# Varying a nanobody against Toxin Y4kP

The target is Toxin Y4kP, from Acidobacteriota.

Target sequence: MQLRWSPEAADDLVRIVERIREDNPSVAERIATFIYQRVAALETFPNLGRPGRMEGTRELPLPPLPFVVVYRLRGEAVEIARVLHGAQRWP

Starting nanobody sequence: QLQLVESGGGLVQAGGSLRLSCTASGSTFAMGWFRQGPGKEREFVAYIIVEDGYTYYADSVKGRFTISRDNAKNTLYLQMNSLKSEDTAVYYCAAIDDNDLFITVWGKGTRVTVSS

Predicted structure:
């Protein structure tokens, strides 16, 4: 399936990474890389996440980190809708 | 395959302290603690990025709990001080395999009960 990042999700990721960068610039880059790599798995495994809180969405938690990727399956595309921080719903 | 074994849970009085351990069978990118209280959803507690030593805490435990790691023993610790009844939960260790960043592994959990 084809991976697509919404503008909202891209902005979410930027905010998360910049907040971490204030604490530790090198860690921010490593966490960003991890998030991108984990999200890329959805191209191969689009059902890896669980049914989401909002209708028509799925959620991929990223433990041990407190992030959740919200996405939709749209035909042959996986649309990344949001990247949430502090969401506490876990499998 | 990466495996995690938690220990150190038990019964403790409010205001007391307890230290949890989690030993990993292999190399990890990140490790962390989650907990699930009675009738509640599992919630984040703290994480550490192993190579960097960077730590992050949930607001509810900040200042009371300390996450740390003994790299030689592949062991993650959670030092829990000033325990409250709301800290009563099953505590789970989770880790990201350093050799496969698509895999998060969970421990079986260790029970912590804080009595008043």

All structures and binding changes here are computed predictions, not lab measurements.

## 1. D52I

Binder D52 (numbered sequentially along the chain, not by an antibody scheme) rests against target V27 and forms a salt bridge with target R30. Set against the starting design, the D52I variant is predicted to be a weaker binder.

Isoleucine touches target N24 and V27, while binder D98 takes over the bridge to R30. Binder F29 and Y54 lose their packing against target F34 and D23, respectively. Position 52 seems to prefer a polar side chain, and the start remains the running best.

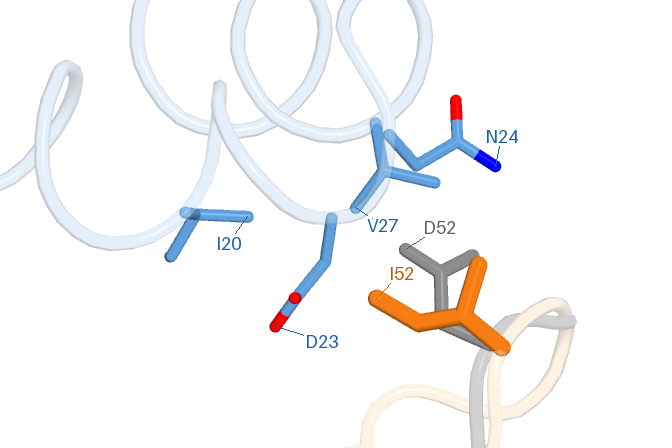
D52I near target I20, D23, N24 and V27, with the old side chain in gray, the new one in orange and target residues in blue. Throughout, dashed lines are the polar contacts of just the one model drawn; some don't hold up in repeat predictions, and the text doesn't count them.

## 2. D52I and Y54S

This candidate pairs D52I with a change at binder Y54, which lies against target I20, D23 and V27 and hydrogen-bonds to D23. The prediction is a far worse binder.

The complex has no reliable pose. Serine is probably too short to cover the tyrosine's patch, which would add to the cost of D52I.

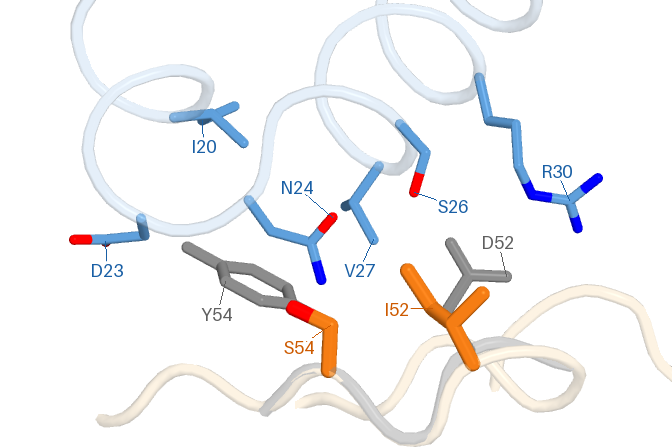
D52I and Y54S overlaid on the starting pose, near target I20, D23, V27 and R30.

## 3. G32L and F102L

Binder G32 only grazes target P64, while binder F102 leans on target Q37, R38 and A41. The predicted change in binding for G32L with F102L is an increase, and both are carried forward in the new running best.

Binder L32 sits against target P64 and L65, and binder L102 keeps only Q37. The pose shifts: binder Y47 gains a hydrogen bond to target H85, binder E51 reaches target V27, and binder F29 moves from target F34 to I31. Binder I49 leaves target I31, and the binder's own F34 leaves target P63.

Leucine plausibly fills a hydrophobic gap that glycine leaves open, though the two changes cannot be credited separately.

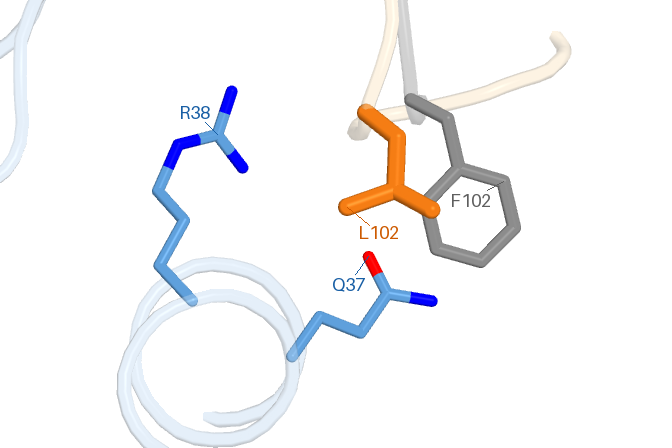
F102L beside target Q37 and R38, with the old binder overlaid on the new pose.

## 4. Y56R and T104S

Binder Y56 covers target P66, H85 and G86, and binder T104 touches target P64. As a result of Y56R and T104S, much of the predicted affinity is lost.

The binder cannot be placed with confidence. Aromatic rings sit well against proline and histidine, so a flexible arginine may be a poor substitute. Serine also gives up threonine's methyl group, and either loss could matter.

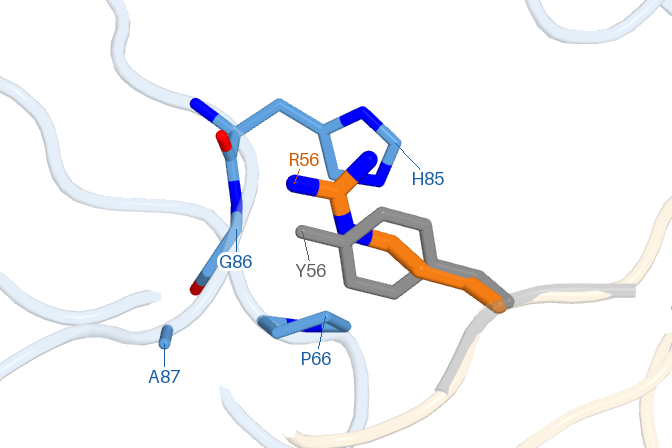
Y56R on the running best's pose, near target P66, H85, G86 and A87.

## 5. Y47K

Binder Y47 lies across target L65 and P66 and hydrogen-bonds to target H85. Modelled against the target, Y47K shows a large loss in affinity.

No dependable pose emerges. Tyrosine likely does two jobs here, with its ring covering nonpolar surface and its hydroxyl serving the histidine. Lysine would put a charge against that surface.

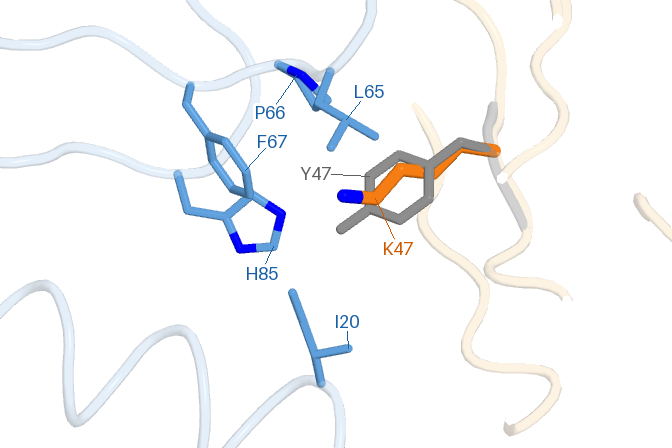
Y47K on the running best's pose, near target L65, P66, F67 and H85.

## 6. F29Q

Binder F29, which rests on target R30 and I31, becomes glutamine. The binder's predicted hold on the target is far looser.

The new contacts are uncertain. A polar amide is presumably a poor match for I31 and the hydrocarbon stem of R30, both of which suit a phenyl ring.

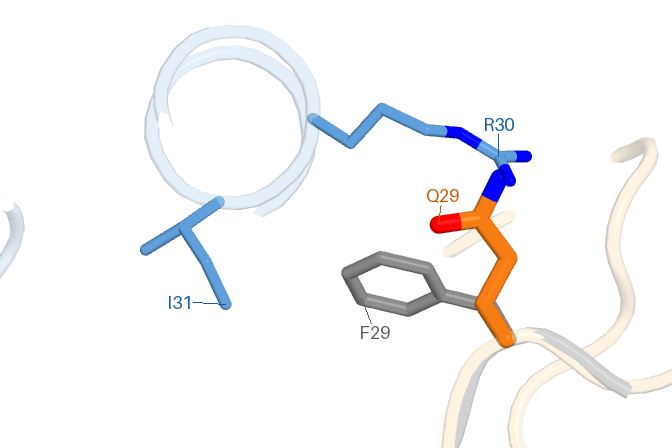
F29Q on the running best's pose, beside target R30 and I31.

## 7. Y54R

In the running best, binder Y54 contacts target R19 and I20. Set against that design, the Y54R variant is predicted to be a stronger binder, and it becomes the running best.

Arginine keeps the I20 contact but not R19. Nearby, binder E51 gains a hydrogen bond to target S26, and binder D52 lifts off target V27. Arginine's long stem may preserve the packing while letting the loop settle differently, although the contacts do not fully explain the gain.

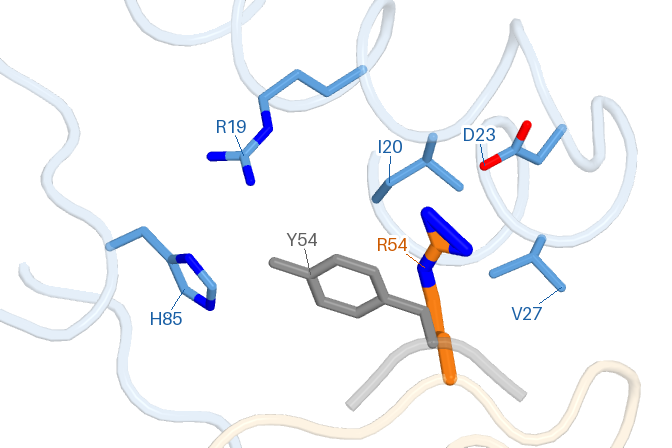
Y54R among target R19, I20, D23, V27 and H85.

## 8. L101I

Binder L101 touches target R30 and T33 and makes a backbone hydrogen bond to target R38. L101I comes out as a much worse binder in the prediction.

Isoleucine keeps R30 and T33 and adds target F34, but the hydrogen bond disappears. Because it branches right beside the backbone, it may bend the loop away from the shape that bond needs. The added packing does not compensate.

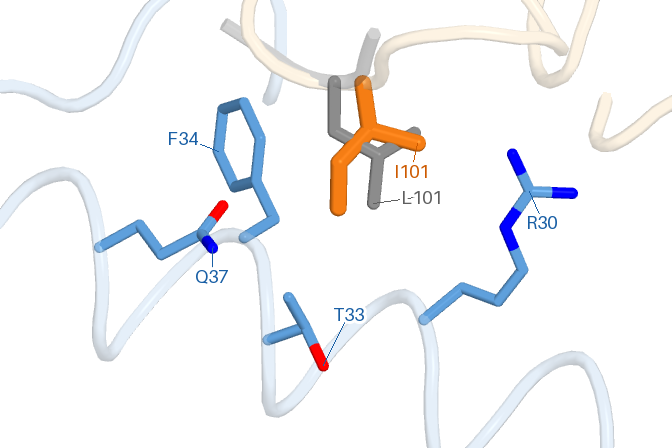
L101I beside target R30, T33, F34 and Q37.

## 9. F29I

This candidate replaces the ring of binder F29, seated on target R30 and I31, with isoleucine. The computed change in binding is a large decrease.

The variant finds no convincing pose. Together with F29Q, this suggests that being hydrophobic is not enough here, and that the ring's reach or flatness matters.

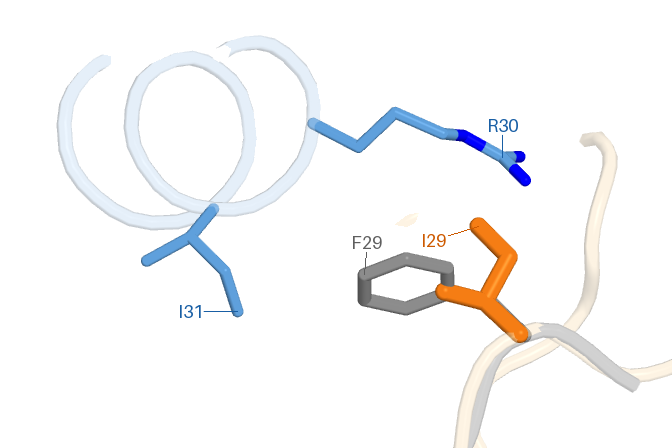
F29I on the running best's pose, beside target R30 and I31.

## 10. R54N and T104V

Binder R54 touches target I20, and binder T104 touches target P64. With R54N and T104V, a great deal of affinity is expected to be lost.

Valine keeps P64, but asparagine makes no lasting contact. Binder E51 loses its hydrogen bond to target S26, while binder D52 and L101 pick up target V27 and F34, respectively. The shorter reach at 54 is a plausible cause, though T104V may contribute.

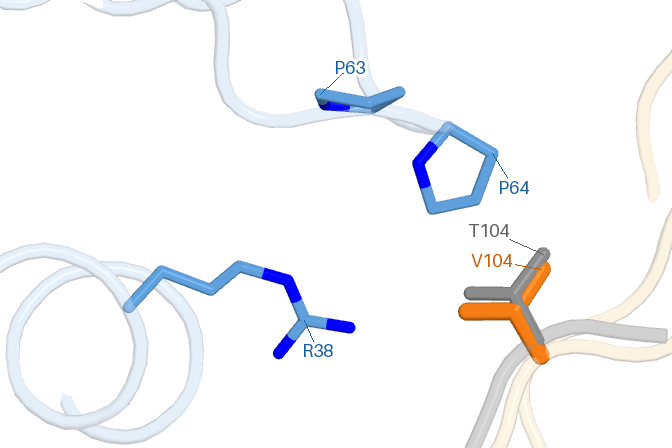
T104V near target R38, P63 and P64.

## 11. L32Y and E51Y

Binder L32 sits against target P64 and L65. Binder E51 hydrogen-bonds to target S26 and touches target V27. With tyrosine at both positions, the variant shows a large loss in modelled affinity.

Its placement is unresolved. Either ring could crowd a spot that fits a smaller residue, and E51Y also removes the carboxylate available to S26.

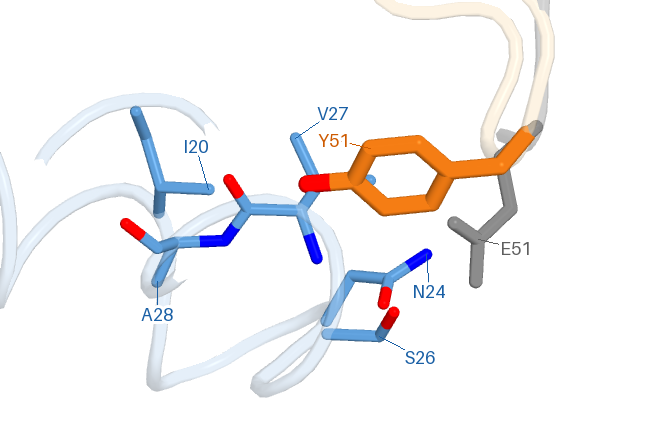
E51Y on the running best's pose, near target N24, S26, V27 and A28.

## 12. L101V

Valine replaces binder L101, which contacts target R30 and T33 and bonds through its backbone to target R38. The computed effect is a much looser hold.

The pose is too uncertain to read contacts from. Valine branches beside the backbone as isoleucine does, which supports the idea that this shape suits position 101 poorly. It is also shorter than leucine.

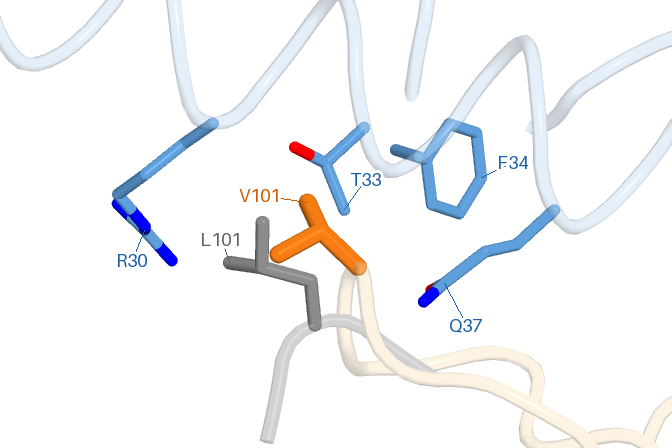
L101V near target R30, T33, F34 and Q37.

## 13. L32I and I96F

Binder L32 and I96 share target P64 and L65, and I96 also meets target F34. Compared with the running best, the L32I and I96F variant is predicted to be a far weaker binder.

No trustworthy arrangement appears. Reshaping one side chain while enlarging another on the same patch may spoil a close fit, even though both remain hydrophobic.

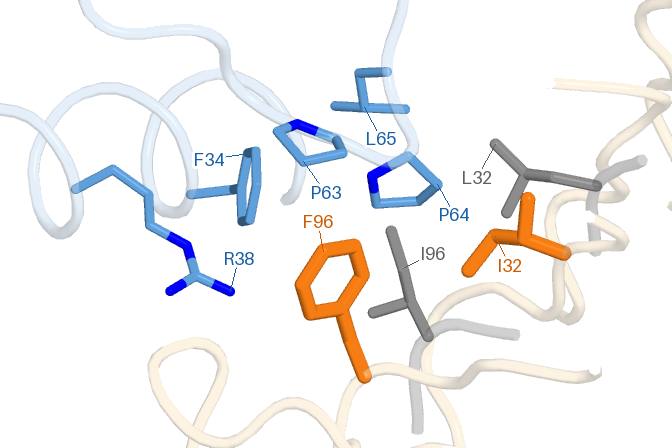
I96F and L32I near target F34, R38, P63, P64 and L65.

## 14. Y56R and L102F

Binder Y56 lies over target P66, H85 and G86, and binder L102 touches target Q37. Y56R with L102F gives a far worse predicted binder.

The docking is again uncertain. Both candidates containing Y56R fare badly, which points toward the lost ring. Neither isolates it, however, and restoring phenylalanine at 102 may carry its own cost.

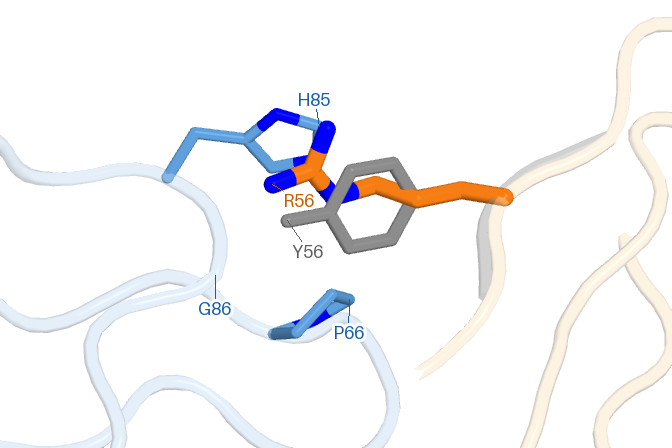
Y56R on the running best's pose, beside target P66, H85 and G86.

## 15. D52H and L101W

Binder D52 now touches and hydrogen-bonds to target N24, while binder L101 engages target R30, T33 and R38. The expected change in binding for D52H with L101W is a steep decrease.

There is no firm pose to inspect. Tryptophan may be too bulky against the target helix, or histidine may disturb the bond to N24.

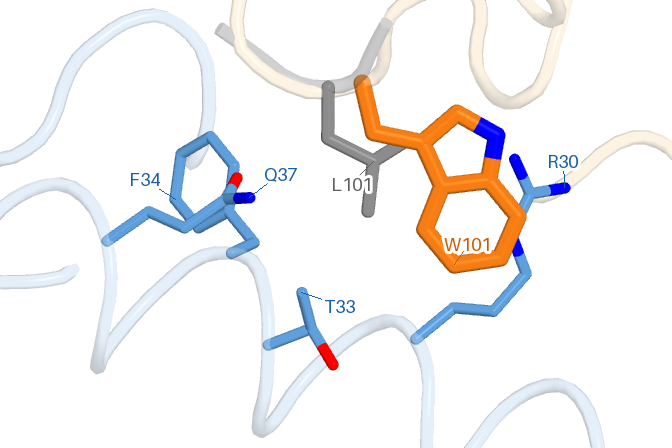
L101W on the running best's pose, near target R30, T33, F34 and Q37.

## 16. E51G

Binder E51 rests against target V27 and hydrogen-bonds to target S26. As a result of E51G, predicted affinity falls sharply.

Glycine loses both contacts and only brushes target N24. The missing side chain is the simplest explanation, and glycine's flexibility may also loosen the loop.

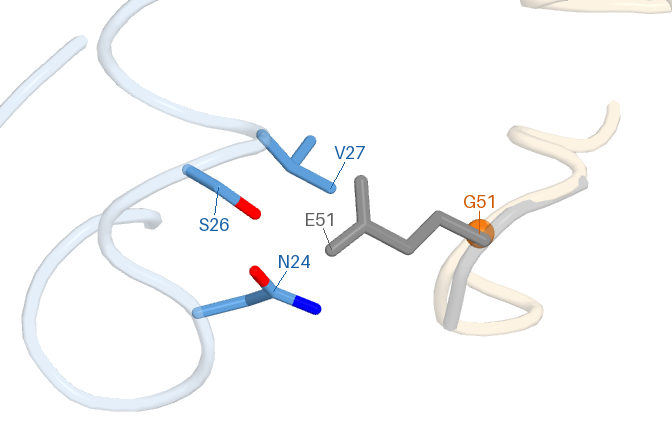
E51G near target N24, S26 and V27.

## 17. I49F and R54I

Binder I49 contacts target V27, and binder R54 contacts target I20. Evaluated against the target, I49F with R54I shows a large computed loss in affinity.

The binder's position is poorly defined. Phenylalanine could overfill the space beside V27, while isoleucine lacks arginine's length and polar tip. Their effects cannot be separated.

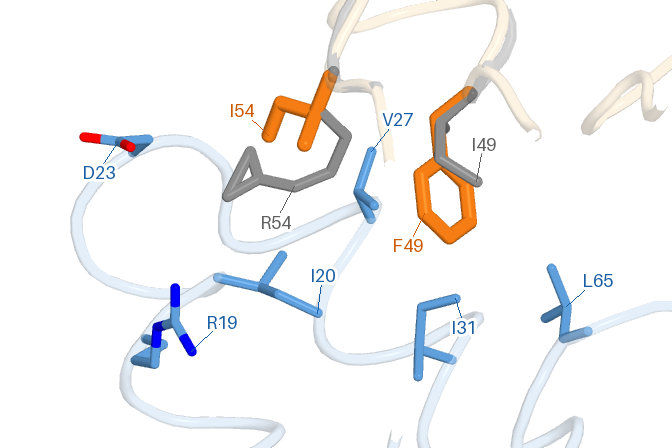
R54I and I49F on the running best's pose, near target I20, D23, V27, I31 and L65.

## 18. Y47N

Asparagine replaces binder Y47, which spans target L65 and P66 and hydrogen-bonds to target H85. The modelled hold on the target becomes far looser.

No pose is well supported. Asparagine can form hydrogen bonds, but like lysine it lacks the broad ring that this position appears to need.

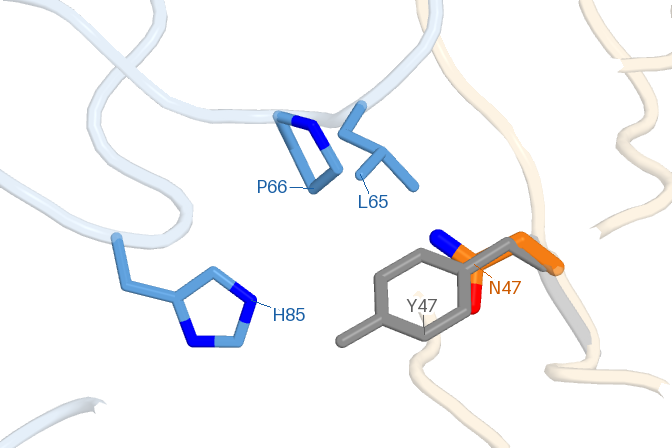
Y47N on the running best's pose, beside target L65, P66 and H85.

## 19. F29V and D52I

Binder F29 lies on target R30 and I31, and binder D52 hydrogen-bonds to target N24. Set against the running best, the F29V and D52I variant is predicted to be a much weaker binder.

Its contacts cannot be assigned reliably. Valine lacks the ring, and isoleucine's side chain cannot hydrogen-bond. Given the single changes at these positions, both probably contribute.

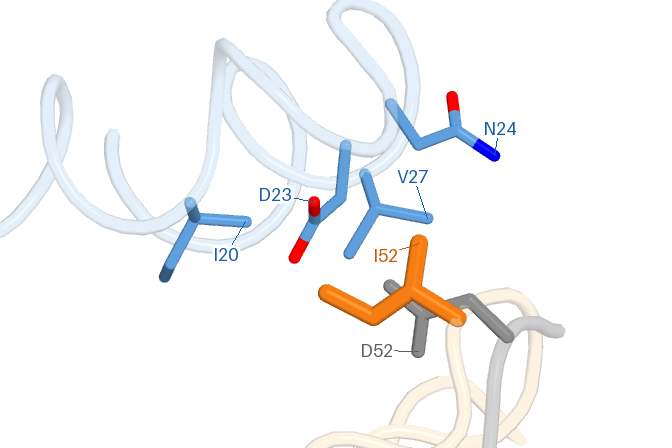
D52I near target I20, D23, N24 and V27.

## The best design and what the target wants

The overall best is candidate 7, which carries G32L, Y54R and F102L. It is predicted to bind far better than the start, with moderate confidence in its modelled interface.

Final sequence: QLQLVESGGGLVQAGGSLRLSCTASGSTFAMLWFRQGPGKEREFVAYIIVEDGRTYYADSVKGRFTISRDNAKNTLYLQMNSLKSEDTAVYYCAAIDDNDLLITVWGKGTRVTVSS

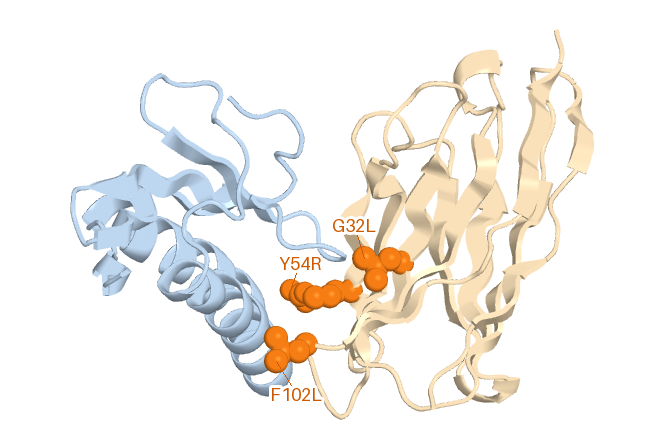
The final complex, with the target in pale blue, the binder in pale orange and side chains that differ from the start as orange spheres.

The predictions favor close hydrophobic cover over the target's P64, L65 and P66 loop, supplied by binder L32, F34, F44 and I96, with T104 alongside. They also favor tyrosines at binder 47 and 56, which link that loop to target H85. The evidence is firmer for 47, which is changed on its own.

Along the target's helical surface, they favor an aromatic ring at binder 29 against target R30 and I31, and leucine at binder 101 with its backbone bond to target R38. Binder D98 pairs with target R30, and binder L102 meets target Q37. Polar side chains are preferred around target N24 and S26, where binder D52 and E51 form hydrogen bonds, and a long arginine at binder 54 reaches target I20.

The predictions argue against removing the rings at binder 29 and 47, branching beside the backbone at 101, stripping the side chain from 51, or putting isoleucine at 52. Paired changes also suggest, less directly, avoiding short residues at binder 54 and added bulk at 32, 49, 51, 96 and 101.